The binder is a nanobody, and the surface it covers is a helix and several neighbouring loops on a flavodoxin/nitric oxide synthase protein from Methanolacinia. The helix offers mostly hydrophobic side chains and a lysine, while the loops are rich in glycine.

Target sequence: MKSLIVYHSETGNTRRVAEYIHEKTDSDIIELNPEKKYSRIGMYTSGIKRALMQQGDEIGISNIDLSNYDIVIIGTPVWGGHPTPVVNAGLGIIKEAKGKKAVAFATYRGSEGETLNILRKRLEDAGMNVLGAYGFSEKETEDSGKIDEMIKEAGL

Starting nanobody: QVQLQESGGGLVQPGGSLRLSCAASGSLSGNYIMGWYRQDPGKGRELVALIDDDGDTNYAGSVKGRFTISRDNAKNTVYLEMSSLKPEDTAVYYCNAFLYWSLSDFEEFWGQGTQVTVSS

Predicted structure:
Amino acid sequence: MKSLIVYHSETGNTRRVAEYIHEKTDSDIIELNPEKKYSRIGMYTSGIKRALMQQGDEIGISNIDLSNYDIVIIGTPVWGGHPTPVVNAGLGIIKEAKGKKAVAFATYRGSEGETLNILRKRLEDAGMNVLGAYGFSEKETEDSGKIDEMIKEAGL
Amino acid sequence: QVQLQESGGGLVQPGGSLRLSCAASGSLSGNYIMGWYRQDPGKGRELVALIDDDGDTNYAGSVKGRFTISRDNAKNTVYLEMSSLKPEDTAVYYCNAFLYWSLSDFEEFWGQGTQVTVSS
């Protein structure tokens, strides 16, 4: 099974989970980054508002082609109970997704809110078979057992 | 504690119009987003429209140009003006509010839902 990890991370929690999956499964991996780097103040002000409004930010790539993959793994931090604007944009540029498998995960400090529901809906609307959606608290991003469970359920 | 009460749903013919209202009780100050979602039985909730505390809006593509979200801050009420209604707009419509203080500190509230049926 050929897999691709696509994620956004600003504080490292989401990156830690994504890199663990990459190392354990030899999956390909793409980090999404905003075209303009966020300031810390901007994340807590305009950034969280754009996440809540389900808007996408400009990212430096225009295409995520799944033609050579069987499964995509989407990772996001939770901003105000929502995916980041970077992940919103990333979801909008996925190509050749129909009929492919997907797994979503989110990392959070307080609550995951609507994040996983939004990810699942977006991936299903793209015609994907969503195998699962997983929340990781900050401590759980270092819990290899929980990450291994997600890997196993994804068939990796 | 915020409570949301929807009203204005009902039966309407294709091409018709409806106005949904969502009255919020309790304190709605500071940083908050309100909006409308809709849901068919057995499916996930789908975004319809959002409005932030500055009045900026976002719409699902399927309703853009036909639906207008607005707010009346004096009444703590958000409206959804729906026009050119189609049978595929038939759903339970839910009002939603997100009050937030930081990336990790927020509370979400949902209304009970109001049925909109577009049928000849």

Numbering runs sequentially along each chain, without an antibody scheme. Every structure and outcome here comes from computational prediction of the interface, and none is measured.

At the start, the nanobody's CDR2 meets target Lys49, Met53 and Gln54, while CDR3 stretches from target Ile48 and Leu52 to the loops around Gly80 and Ser111.

## Variant 1: positions 33 and 106

I33F/F106M is predicted to bind much worse than the starting design. Binder Ile33 in CDR1 rests against target Leu52 and Met53, and Phe106 in CDR3 covers target Gly80, Gly81, Ser111 and Gly113. The variant has no reliable pose, and the two changes cannot be judged separately.

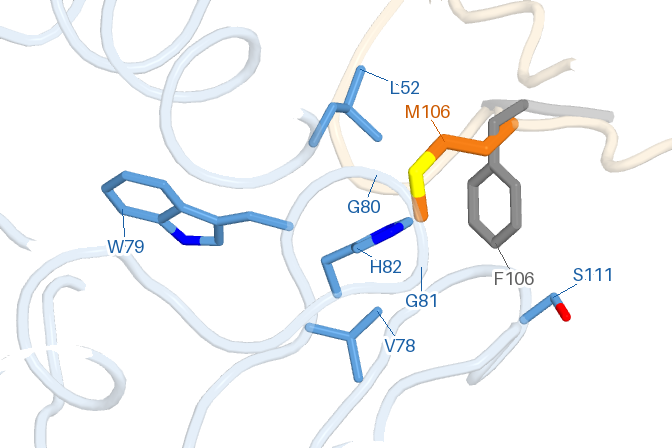
F106M near target Gly80, Gly81 and Ser111, with the variant laid onto the earlier pose, the old side chain gray, the new one orange and target residues blue. Only one of the repeated predictions is pictured each time, with dashes for its possible hydrogen bonds; the text follows the consensus of the predictions, so the two can differ.

## Variant 2: position 33

I33M alone falls far behind in the prediction, and its placement is uncertain. Methionine is still hydrophobic, so the compact, branched shape of isoleucine may be what suits target Leu52 and Met53.

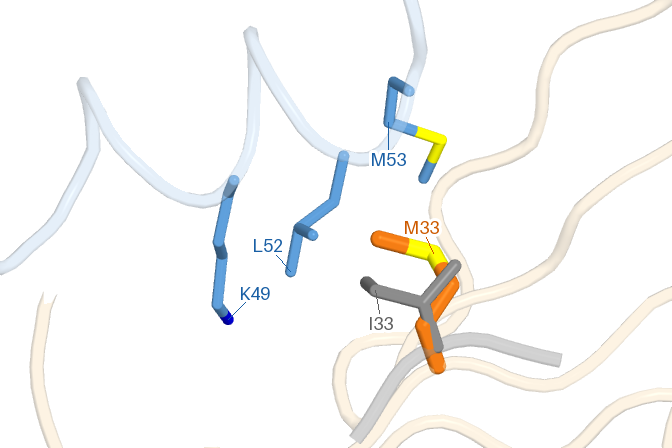
I33M beside target Lys49, Leu52 and Met53.

## Variant 3: position 100

Y100V is predicted to bind better and becomes the current lead. In CDR3, valine keeps the tyrosine's contacts with target Ile48 and Leu52 and adds Gly80, although binder Asp52 stops nestling against target Lys49. A small hydrophobic side chain may let the loop settle closer.

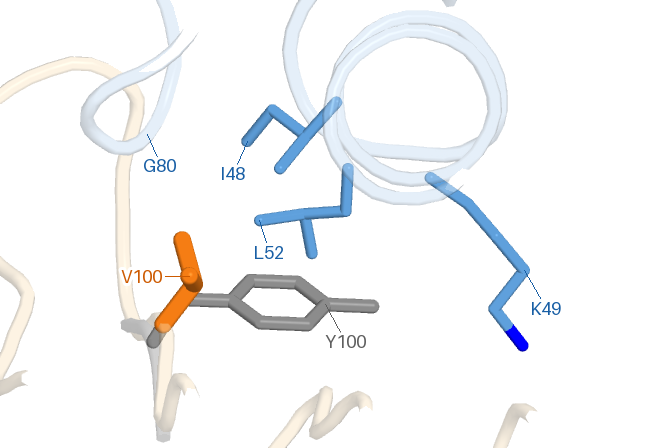
Y100V among target Ile48, Leu52 and Gly80.

## Variant 4: positions 58 and 102

N58W/S102G comes out far behind the current lead in the prediction. Binder Asn58 in CDR2 hydrogen-bonds to the backbone of target Met53, and Ser102 in CDR3 only grazes target Ile48 and Gly80. Glycine might loosen the loop, but the pose is too uncertain to assign a cause.

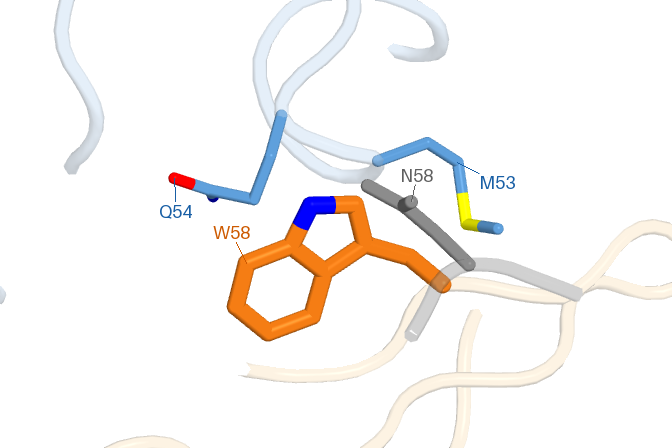
N58W near target Met53 and Gln54.

## Variant 5: positions 58, 98 and 100

With N58W/F98L/V100Y, the prediction comes out ahead. Binder Trp58 trades the backbone hydrogen bond for contact with target Gln54. In CDR3, Leu98 keeps target Leu52 but gives up His82 and Glu114, and the restored Tyr100 touches Ile48 and Leu52 without Gly80.

The framework adjusts too: binder Tyr37 leaves target Gln54 for Glu114, and Leu47 reaches Gln54. No single change can take the credit, though Trp58 is evidently acceptable in this setting. The current lead is now the start plus N58W/F98L.

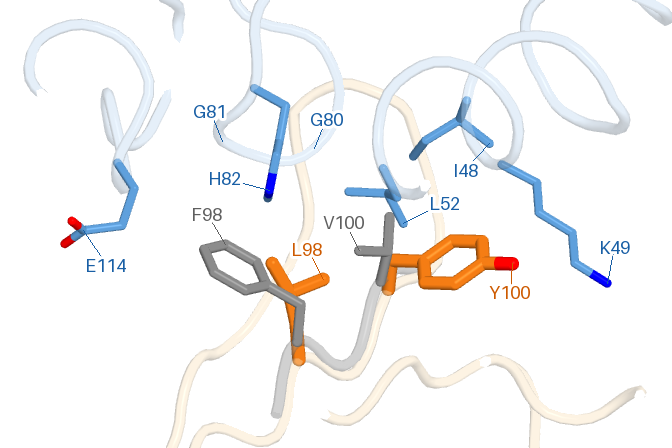
F98L/V100Y near target Ile48, Leu52, His82 and Glu114.

## Variant 6: positions 56, 98 and 100

D56S/L98F/Y100F is predicted to bind far worse, with no dependable pose. Binder Asp56 in CDR2 only brushes target Met53, whereas Leu98 and Tyr100 both touch Leu52. The variant loses a charge and a hydroxyl and adds bulk at 98, any of which could matter.

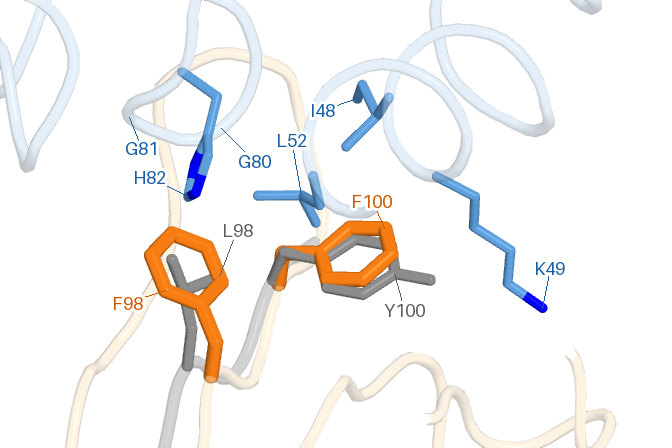
Y100F/L98F beside target Ile48, Leu52 and His82.

## Variant 7: position 103

L103F leaves predicted binding about the same and is not kept. Like leucine, this CDR3 phenylalanine sits among target Met43, Tyr44, Ile48 and Trp79, with a backbone-to-backbone hydrogen bond to Gly80. The pocket seems to accept either hydrophobic shape.

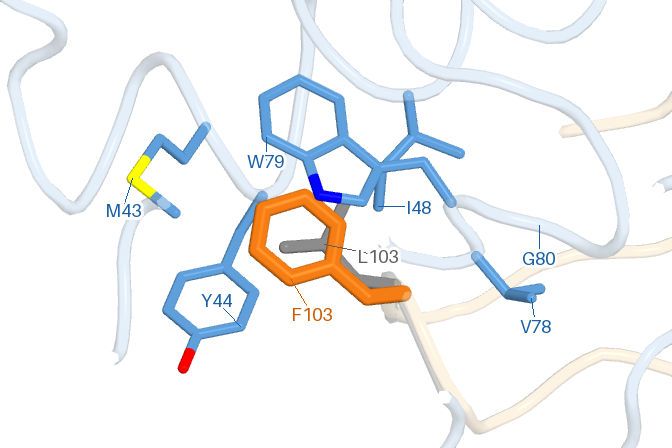
L103F among target Met43, Tyr44, Ile48 and Trp79.

## Variant 8: positions 50, 52 and 102

The prediction puts L50F/D52Q/S102W far behind and cannot place it with confidence. In the current lead, binder Leu50 in CDR2 touches target Met53, Asp52 forms a salt bridge with Lys49, and Ser102 skims Tyr44 and Ile48. Losing the charge pair is a plausible cost, as is crowding from two new rings.

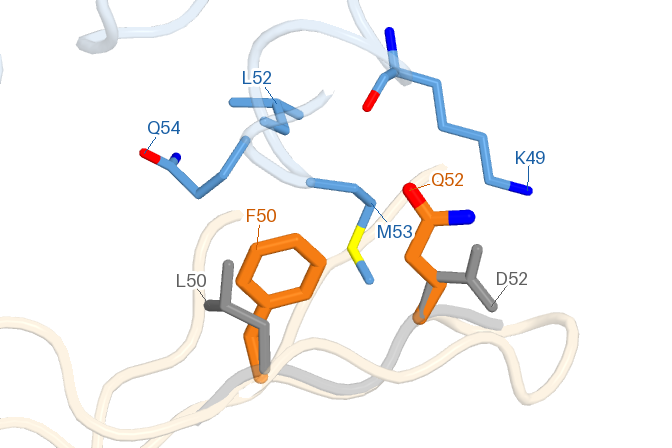
L50F/D52Q near target Lys49 and Met53, with the variant laid onto the earlier pose.

## Variant 9: positions 33 and 106

I33R/F106R comes out level in the prediction, so the current lead stands. Binder Arg33 keeps target Leu52 and Met53 and adds hydrogen bonds to the Leu52 backbone and His82. Arg106 retains target Gly80 and hydrogen-bonds to Ser111, but loses Gly81 and Gly113. Binder Glu46 also loses a salt bridge to target Lys121, so the gains may simply offset the losses.

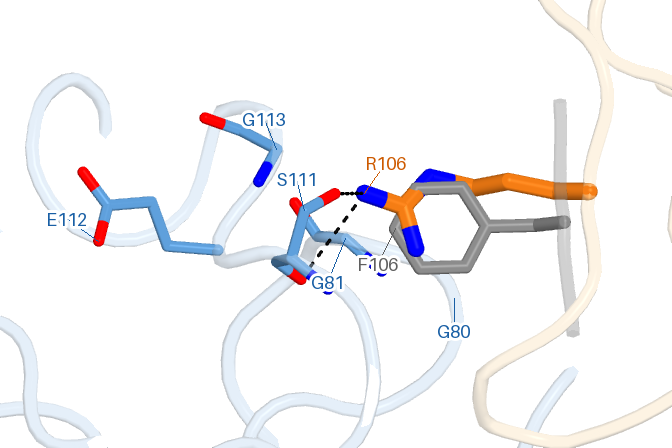
F106R beside target Gly80, Gly81, Ser111 and Gly113.

## Variant 10: positions 33, 104 and 106

I33Y/S104W/F106T is predicted to bind much worse, and its pose is unreliable. It puts large rings at binder 33, facing the helix, and at 104, where serine lightly touches target Arg109 and Gly110. It also removes the flat Phe106 ring, a natural cover for glycines. Which change matters is unresolved.

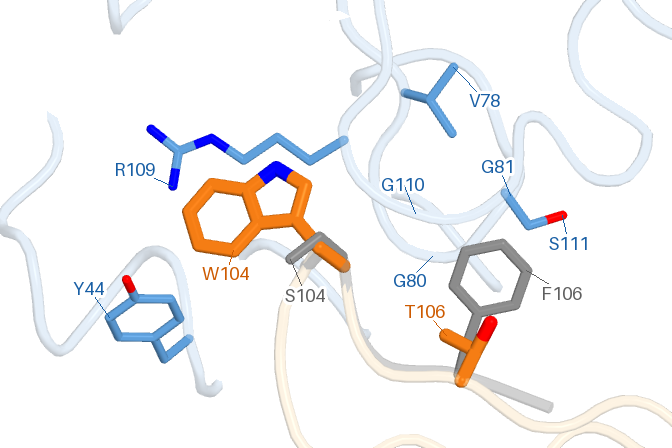
F106T/S104W near target Gly80, Gly81, Arg109 and Ser111.

## Variant 11: positions 50 and 54

For L50I/D54Y, predicted binding is far worse. The variant reshapes the side chain against target Met53 and removes the salt bridge from binder Asp54 in CDR2 to target Lys49. The lost charge is a possible cause, but there is no trustworthy pose to check.

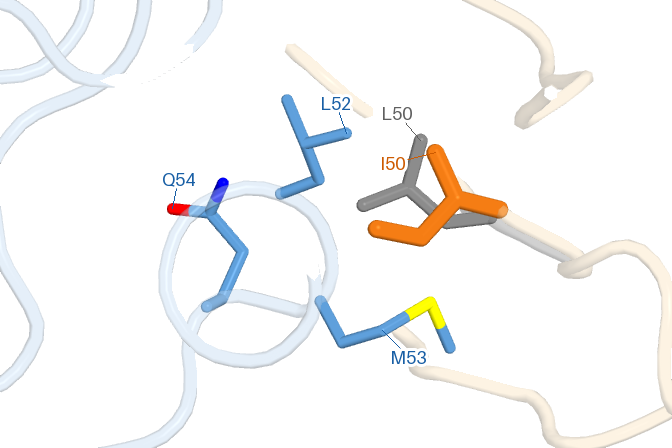
L50I near target Leu52, Met53 and Gln54.

## Variant 12: position 100

Y100T drops far behind in the prediction and yields no convincing pose. Threonine is about the size of valine, which did well in an earlier background, so size alone is an unlikely explanation. Its hydroxyl may sit badly against hydrophobic target Ile48 and Leu52, where tyrosine presents its ring.

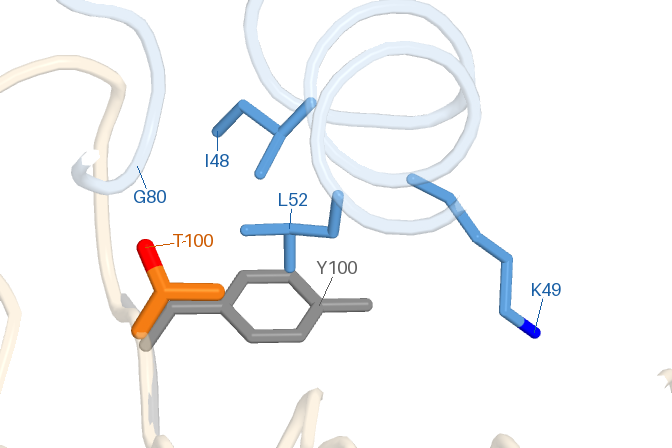
Y100T beside target Ile48 and Leu52.

## Variant 13: positions 57 and 102

T57R/S102A is predicted to bind far worse. Binder Arg57 in CDR2 grazes target Met53 as threonine did. Ala102 still brushes target Ile48 but no longer Tyr44, and neighbouring Phe-free pocket residue Leu103 loses target Met43. These small differences do not explain so large a drop.

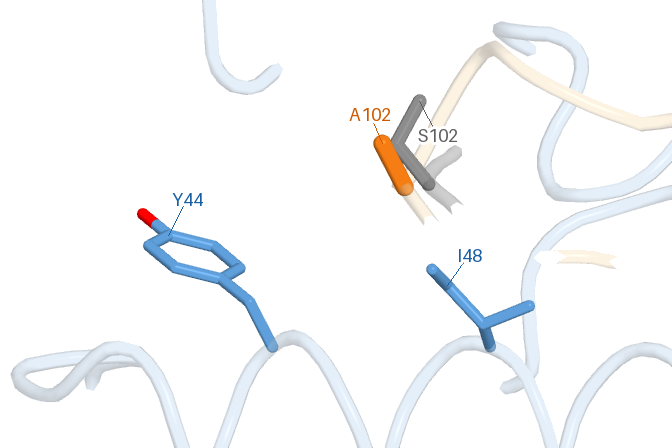
S102A near target Tyr44 and Ile48.

## Variant 14: positions 58 and 100

W58T/Y100W also comes out far behind in the prediction, with its position on the target in doubt. It removes the binder ring lying on target Gln54 and enlarges the one against Ile48 and Leu52. Lost contact and crowding are both possible.

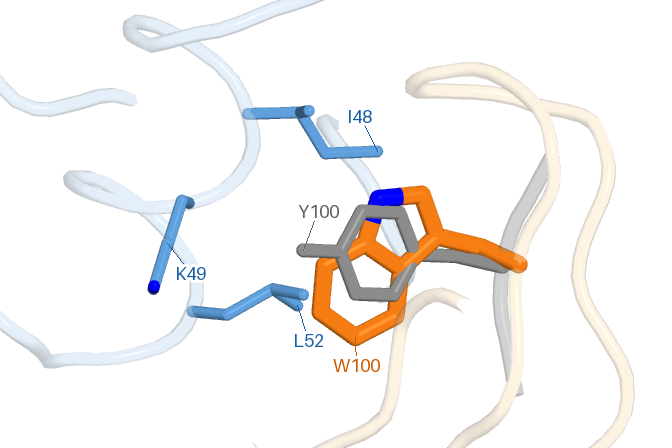
Y100W near target Ile48 and Leu52, with the variant laid onto the earlier pose.

## Variant 15: positions 103 and 107

L103F/E107R is predicted to bind better and becomes the current lead. Binder Phe103 keeps the same pocket partners and the bond to target Gly80. Because L103F alone made no real difference, the gain points to E107R, at least alongside Phe103. Neither residue at this CDR3 position touches the target steadily, so any effect is probably indirect, through charge or loop shape.

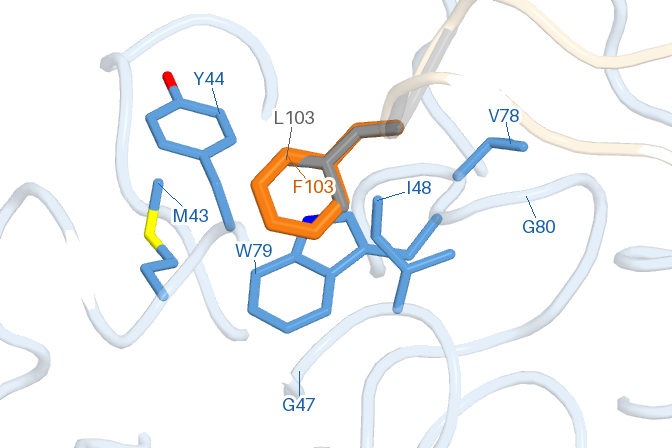
L103F among target Met43, Tyr44, Ile48 and Trp79.

## Variant 16: position 50

L50Y lands far behind the current lead in the prediction. The pose shifts, and the tyrosine meets target Lys49 and Leu52 instead of Met53. Binder Ile33 also loses Met53, and Leu47 leaves target Gln54. New framework contacts, binder Tyr37 with target His82 and Arg45 with Glu114, apparently do not compensate.

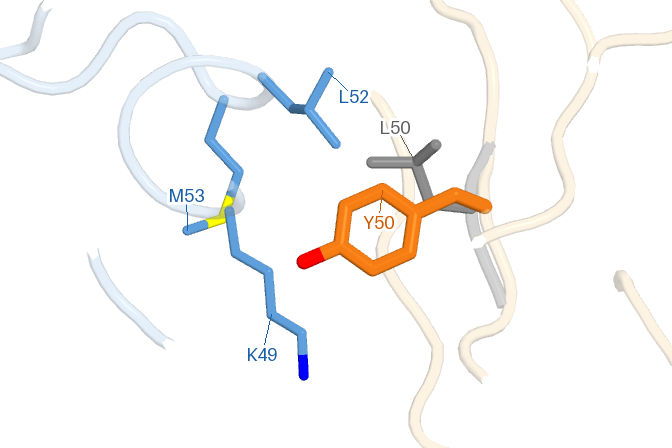
L50Y near target Lys49, Leu52 and Met53, with the old binder laid onto the new pose.

## Variant 17: positions 50 and 108

L50Y/E108Q comes out ahead in the prediction and is kept. The pose again shifts, but binder Tyr50 now spans target Lys49, Leu52 and Met53. Tyr37 hydrogen-bonds to target His82, and Arg45 trades its salt bridge to Glu114 for a backbone hydrogen bond and close contact.

In CDR3, binder Glu108 sat near the like-charged target Glu114, whereas neutral Gln108 just brushes Gly80 and Gly113. E108Q is the only difference from the previous variant, so relief of that repulsion may make the shifted pose favorable. E108Q is not tested without Tyr50.

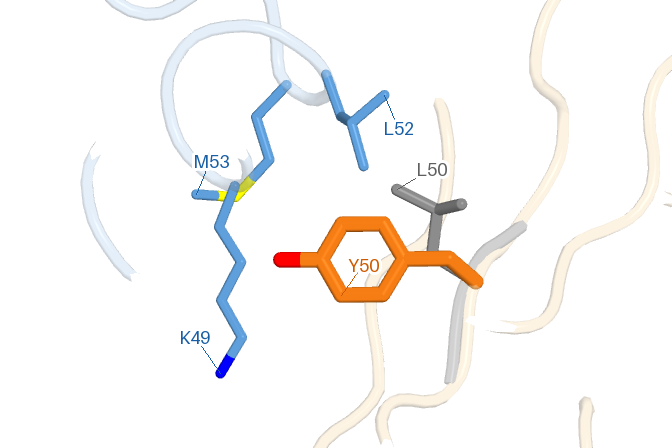
L50Y against target Lys49, Leu52 and Met53, with the old binder laid onto the new pose.

## The final design and what the target wants

Variant 17 is the best overall, with a confidently modelled interface, and is predicted to bind far better than the start. It carries L50Y/N58W/F98L/L103F/E107R/E108Q.

Final nanobody: QVQLQESGGGLVQPGGSLRLSCAASGSLSGNYIMGWYRQDPGKGRELVAYIDDDGDTWYAGSVKGRFTISRDNAKNTVYLEMSSLKPEDTAVYYCNALLYWSFSDFRQFWGQGTQVTVSS

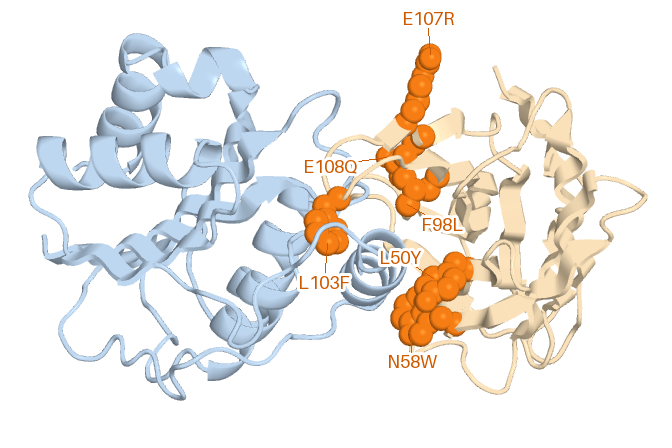
The final complex, with the target pale blue, the binder pale orange and side chains that differ from the start as orange spheres.

The predictions favor hydrophobic cover for the target helix. Binder Ile33, Leu47, Tyr50 and Leu98 gather around target Leu52, Trp58 lies on Met53, and Tyr100 meets Tyr44, Thr45 and Ile48. Position 103 takes leucine or phenylalanine in the pocket by target Met43, Tyr44 and Trp79, with its backbone bonded to Gly80, while Phe106 covers the adjacent glycines.

They also favor matched charges: binder Asp52 and Asp56 pair with target Lys49, and Asp105 with Arg109. Arginine at 107 and glutamine at 108 do better than glutamate in the combinations tried.

The changes to avoid are methionine at 33, threonine at 100, and Tyr50 while Glu108 remains. Replacing Ser102 or a CDR2 aspartate also warrants caution, although those poor predictions all come from combined changes.